Reading a nanobody interface, substitution by substitution

The target is a cytochrome c domain-containing protein, possibly a single domain of it. Its site combines strands bearing hydrophobic and charged side chains with mostly polar loops.

Target sequence: MLLPLAHGKTELIEVVRITDPVRHLGSEDLAGDTAAIWEGDQAQQVLSLIADLPGSELYRCFLPGWGIRAHSSTDQLFEIAFCFRCHGARIWGPGLPVEQRGQTFDAESPAAVELLHLFRSCLPD

Starting nanobody: QVQLQESGGGLVQAGGSLRLSCAASGRTISSYYMGWYRQAPGKEREFVATIIVPGFALYADSVKGRFTISRDNAKNTVYLQMNSLKPEDTAVYYCAAVYRTNISRLRNPGEVDYWGQGTQVTVSS

Co-folded model of the target and the binder:
């Protein structure tokens, strides 16, 4: 999956739990509650997983359950919403090319399975 | 109920330093991000700094590298160390508490749940 150029400035990842997926059918931003905060090596590991996500066929749905907000110490850099059921992602950020805003990923790939496991580990049991 | 009490404001020459303190109390204080905002005469309140986790804080671009936010958990007190002060830093500085739901809200003073009374900082040339 192609990440925004600014991803190299990431110092902190805010994990977002999306409780109202239908708000994102035409949304211009990521909406949801912070479920966890990842920093340092954890943040870089997650970005590497996302970058390694292989492409997939375009599905017609987009009902995301999870997302991230990437931060430097001074800026919000970009946001991603992931639909693991729909094999799709949307990305928002300053200066993001239009062709990068909607991307596909194989939600059954090893990288996607690991990413979803990390997201789910943020839920209280 | 969160109660915030600032101290440490005053008059200082350009290039000087000040340290602001904010004592916080309340049963639910751990549910809030604690930080600093400021308001110059005739301007809107603006974000200055907030502690997100131990070892990581957010800063306004204009203060990064000059200001350092820290916390003493035993005293439930947040500090703002202000170095290399400039006349443009002249403002009323407010301690603030923001409920821990979304880090991106911290950049918007309209999302603040509790304010301190403010302390005046004046930087003379």

All structures and effects here are computed rather than measured, and come from comparing predicted interfaces. Numbering runs sequentially along each chain, not by an antibody scheme. Each variant is built on the current lead, initially the starting nanobody.

What happens with alanine in place of Tyr33, a CDR1 residue that only grazes the target's Ile37? The variant underperforms in silico and has no reliable placement on the target. So slight a contact does not explain this, though the ring may support neighbouring loops.

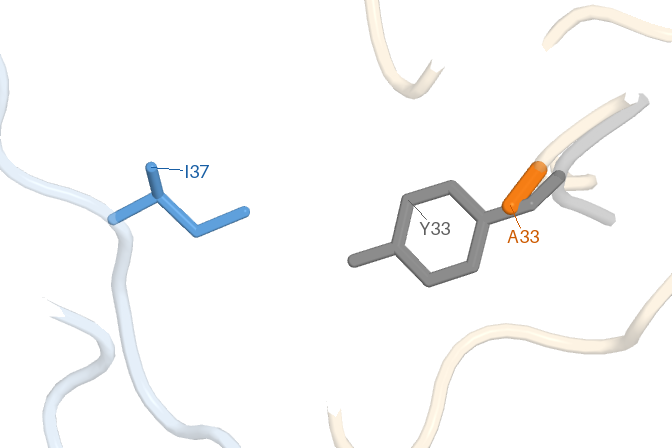
Alanine (orange) in place of Tyr33 (gray), overlaid on the earlier pose near target Ile37 (blue). Each close-up shows one of several predicted models, with close polar atoms joined by dashes; a bond that most other predictions lack is treated as absent in the text.

What about serine in place of Gly55 in CDR2, which has no steady contact, plus glutamate in place of Asn102 in CDR3, which hydrogen-bonds to the target's Arg69? The pair is predicted to diminish binding. No dependable pose emerges, and this variant alone cannot apportion the loss.

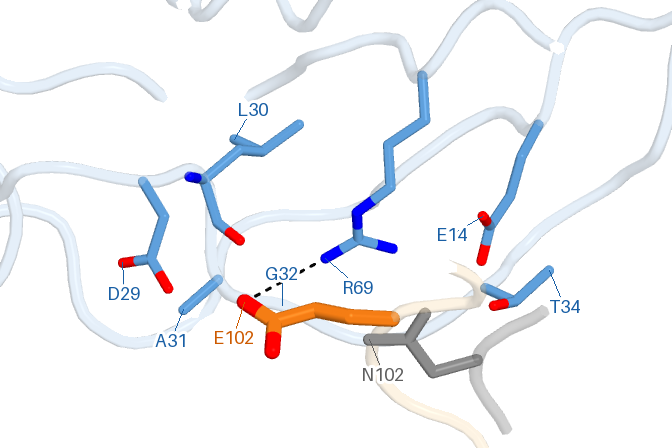
Glutamate in place of Asn102, with target residues including Glu14, Thr34 and Arg69.

How does serine in place of Gly55 fare alone? It underperforms in silico, again without a clear pose. The glycine had no steady contact to lose, so the cost may lie in the loop's shape.

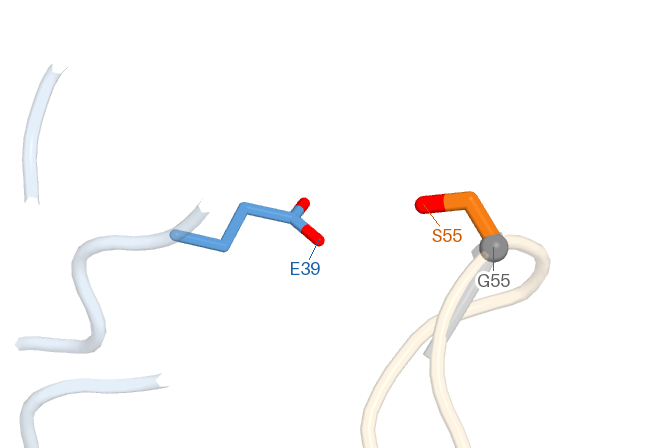
Serine in place of Gly55, overlaid on the earlier pose near target Glu39.

Leu58 in CDR2 rests against the target's Ser73, and Arg107 in CDR3 against its Asp75. What follows from serine in place of Leu58 and histidine in place of Arg107? Predicted binding diminishes, and the placement becomes uncertain. Either shorter side chain might lose its hold on this target loop.

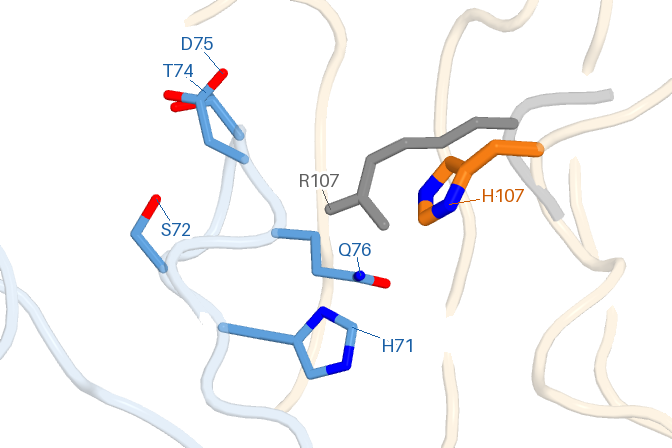
Histidine in place of Arg107, overlaid on the earlier pose near target Thr74, Asp75 and Gln76.

Val53 in CDR2 lies against the target's Ile37, while Gly55 has no regular partner. What if threonine stands in place of Val53 and serine in place of Gly55? This variant outperforms the start by a wide margin in silico and becomes the current lead. Thr53 keeps the Ile37 contact and leans on the target's Glu39, to which both new residues hydrogen-bond. Elsewhere, the binder's Phe56 gains contact with target Ser72, Arg107 bonds to the backbone of target Thr74, and Ile52 leaves target Leu12. Threonine has valine's branched shape but adds a hydroxyl suited to a carboxylate. Since Ser55 alone is unfavourable, it probably needs Thr53 to position it.

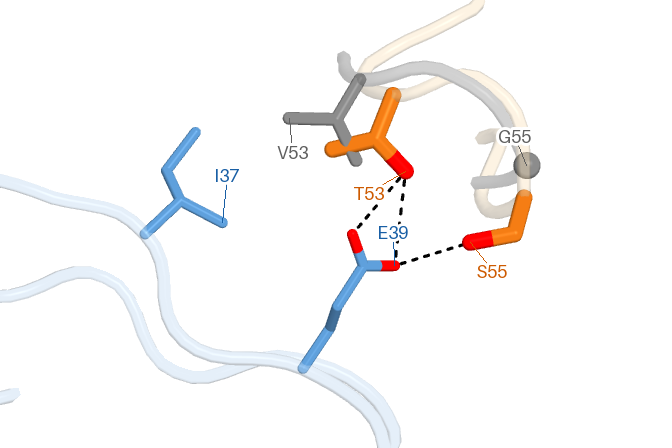
Threonine in place of Val53 and serine in place of Gly55, with target Ile37 and Glu39.

Ser55 now bonds to the target's Glu39, so what does asparagine in its place do? It is predicted to diminish binding sharply. Asn55 only brushes Glu39, suggesting that the longer amide, although a hydrogen-bond donor, has unsuitable geometry.

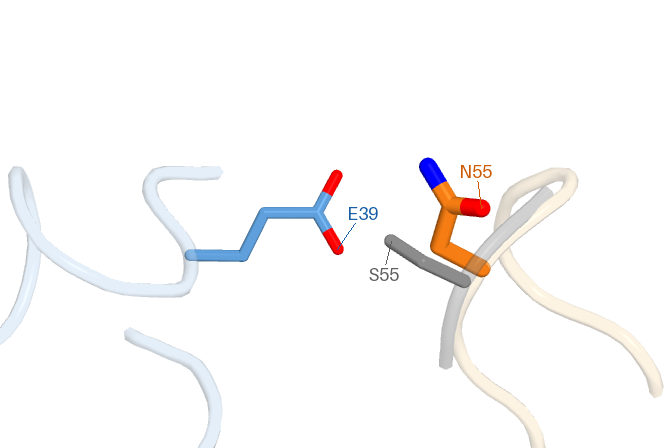
Asparagine in place of Ser55, with target Glu39.

Thr101 in CDR3 hydrogen-bonds through its backbone to the target's Thr34. What comes of tyrosine in place of Thr101? The substitution is predicted to boost binding and joins Thr53 and Ser55 in the current lead. The backbone bonding persists, and the tyrosine settles against the target's Asp33. The larger side chain likely adds contact surface without disturbing the main chain.

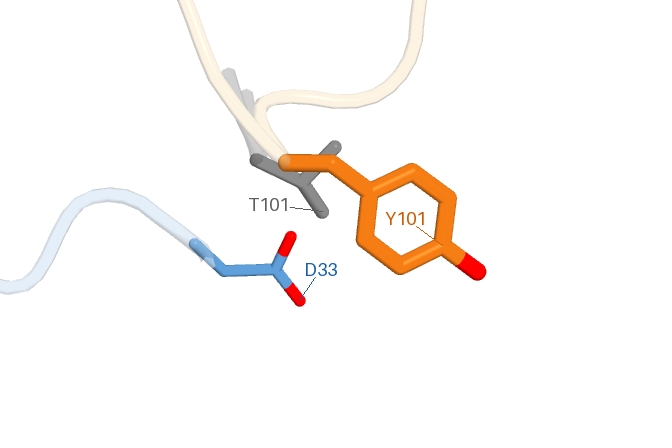
Tyrosine in place of Thr101, with target Asp33.

How about valine in place of Leu58, which sits against the target's Ser73? The variant underperforms badly in silico. Val58 still meets Ser73 and the binder's Asn102 gains contact with target Arg69, but Tyr101 loses target Asp33. The local contacts do not explain the drop; the shorter side chain may shift how the nanobody sits.

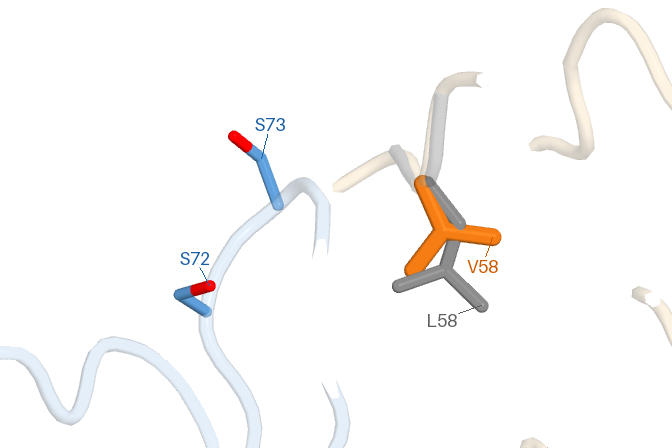
Valine in place of Leu58, with target Ser72 and Ser73.

Ser104 in CDR3 lightly touches the target's Glu14, Arg69 and Gln76. What does proline in its place bring? Predicted binding is greatly diminished, with no trustworthy pose. Proline restricts the backbone and replaces a small polar group with a nonpolar ring, either of which could unsettle the loop.

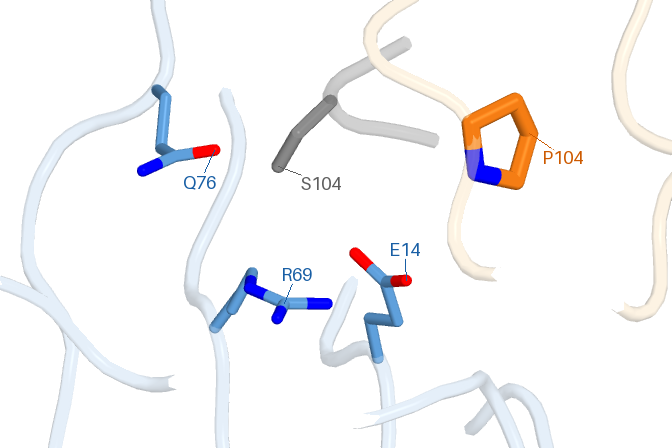
Proline in place of Ser104, overlaid on the earlier pose near target Glu14, Arg69 and Gln76.

What of lysine in place of Thr53, which contacts the target's Ile37 and bonds to its Glu39? This variant falls far short of the current lead in silico and cannot be placed reliably. A positive charge looks attractive beside glutamate, but lysine is probably too long for the space threonine fills.

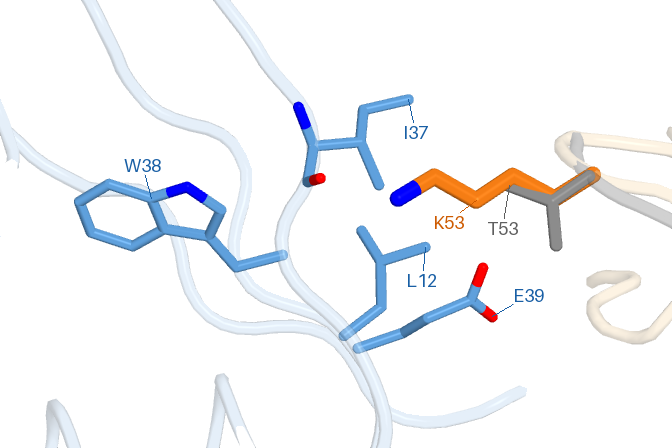
Lysine in place of Thr53, overlaid on the earlier pose near target Leu12, Ile37, Trp38 and Glu39.

With Thr53 present, what is the effect of glycine in place of Ser55, a partner of the target's Glu39? The reversal is predicted to diminish binding greatly. Gly55 hardly reaches Glu39 and Tyr101 loses target Asp33, although the binder's Lys64 gains packing against target Ser73. Serine, unfavourable in the start, is thus favoured in this setting, plausibly because its hydroxyl is now positioned to bond.

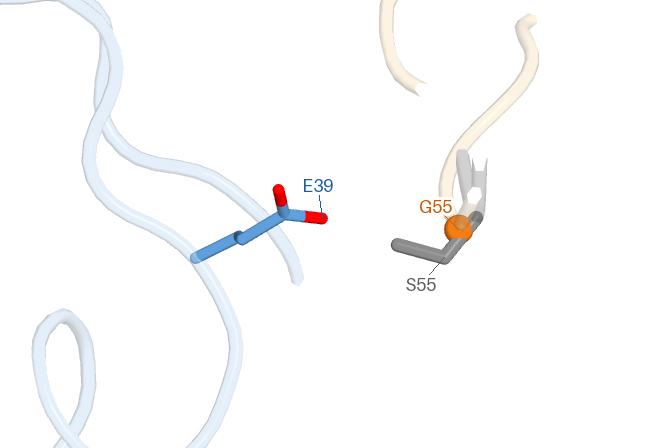
Glycine in place of Ser55, with target Glu39.

In the current lead, Asn102 only skims the target's Glu14, Gly32, Asp33, Thr34 and Arg69. How does serine in its place compare? The two perform about equally in silico, and asparagine stays. Ser102 makes similarly faint contacts, while the binder's Arg105 gains a salt bridge to target Asp33 with no evident net benefit.

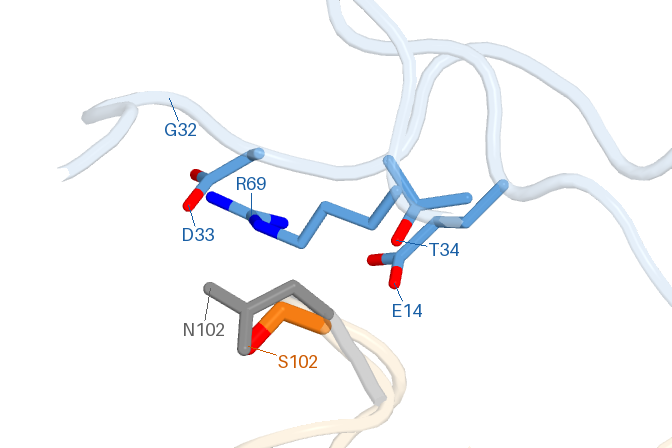
Serine in place of Asn102, with target Glu14, Gly32, Asp33, Thr34 and Arg69.

Tyr59 in CDR2 pairs backbone to backbone with the target's Ser73, and Arg107 bonds to the backbone of target Thr74. What results from methionine in place of Tyr59 and serine in place of Arg107? The variant underperforms heavily in silico, leaving its pose unresolved. Serine may lack arginine's reach, but neither substitution is tested alone.

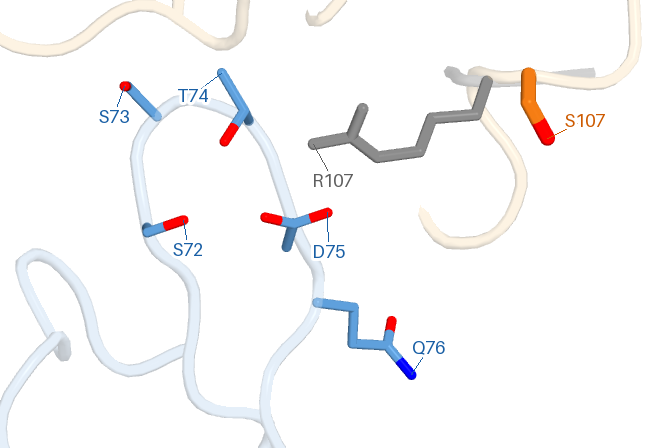
Serine in place of Arg107, overlaid on the earlier pose near target Ser72 through Gln76.

Phe56 in CDR2 nestles among the target's Glu11, Leu12, Ser72 and Ser73. What does histidine in its place do? It is predicted to diminish binding steeply, and no convincing placement remains. A smaller, more polar ring probably covers this patch less well.

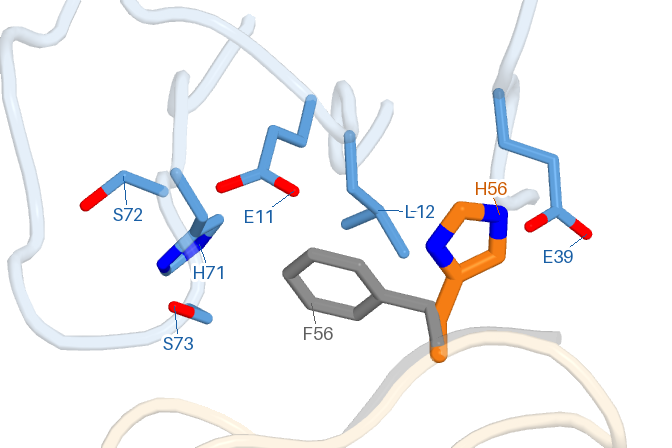
Histidine in place of Phe56, overlaid on the earlier pose near target Glu11, Leu12, Ser72 and Ser73.

And isoleucine in place of Ser104, with its glancing contacts to the target's Glu14, Arg69 and Gln76? The variant strongly underperforms in silico and has no settled pose. Taken with proline, this suggests that these polar surroundings favour a small polar residue.

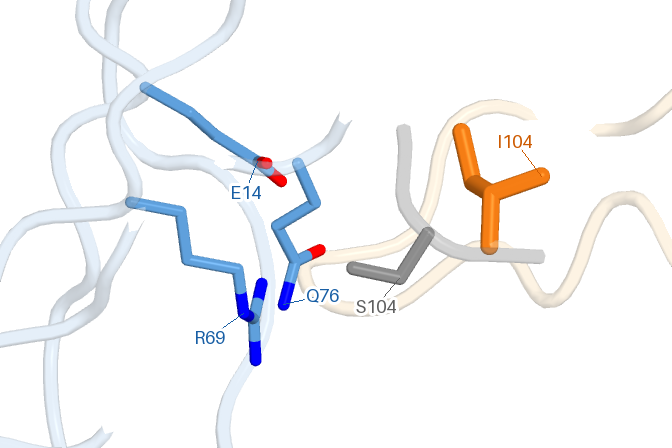
Isoleucine in place of Ser104, overlaid on the earlier pose near target Glu14, Arg69 and Gln76.

Phe56 covers the patch around the target's Leu12, and Tyr101 engages its Asp33 and Thr34. What happens with asparagine in place of Phe56 and lysine in place of Tyr101? Together they are predicted to diminish binding greatly. The nanobody adopts a different pose, with Asn56 against target Ala36 and Ile37 and Lys101 lacking a steady partner. Losing either ring could contribute.

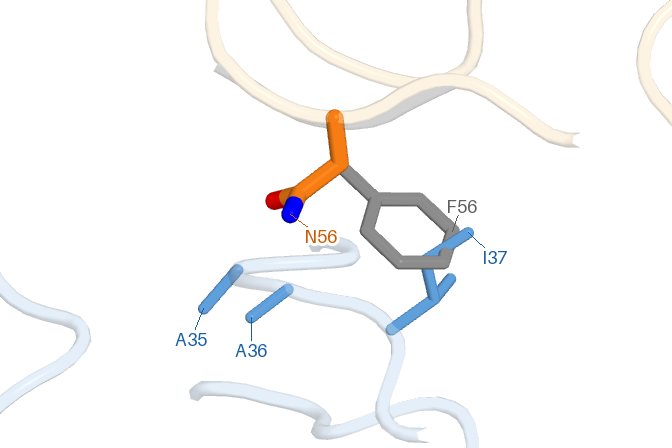
Asparagine in place of Phe56, with the earlier binder overlaid on the new pose near target Ala35, Ala36 and Ile37.

The best design overall carries Thr53, Ser55 and Tyr101. It far outperforms the start in silico, though its interface is predicted with only moderate confidence.

Final nanobody: QVQLQESGGGLVQAGGSLRLSCAASGRTISSYYMGWYRQAPGKEREFVATIITPSFALYADSVKGRFTISRDNAKNTVYLQMNSLKPEDTAVYYCAAVYRYNISRLRNPGEVDYWGQGTQVTVSS

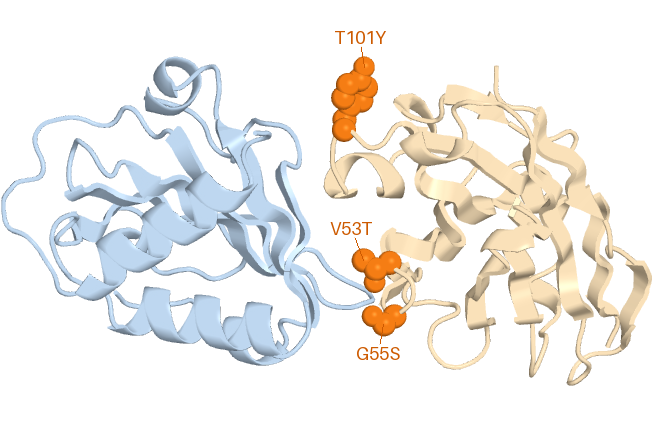
The final complex, with the target pale blue, the binder pale orange and side chains that differ from the start as orange spheres.

The predictions favour compact hydroxyl side chains at binder positions 53 and 55, present together to engage the target's Glu39. They also favour phenylalanine at 56 against target Leu12 and its surroundings, leucine at 58 against target Ser73, and tyrosine at 101 against target Asp33. Backbone hydrogen bonds from the binder's Tyr59, Tyr101 and Ile103 support the interface, while its Lys64 and Arg107 reach the target's Ser73 and Thr74. The changes to avoid, by these predictions, are lysine at 53, asparagine or glycine at 55 alongside Thr53, polar replacements at 56, shorter side chains at 33 and 58, and proline or a bulky hydrophobic residue at 104.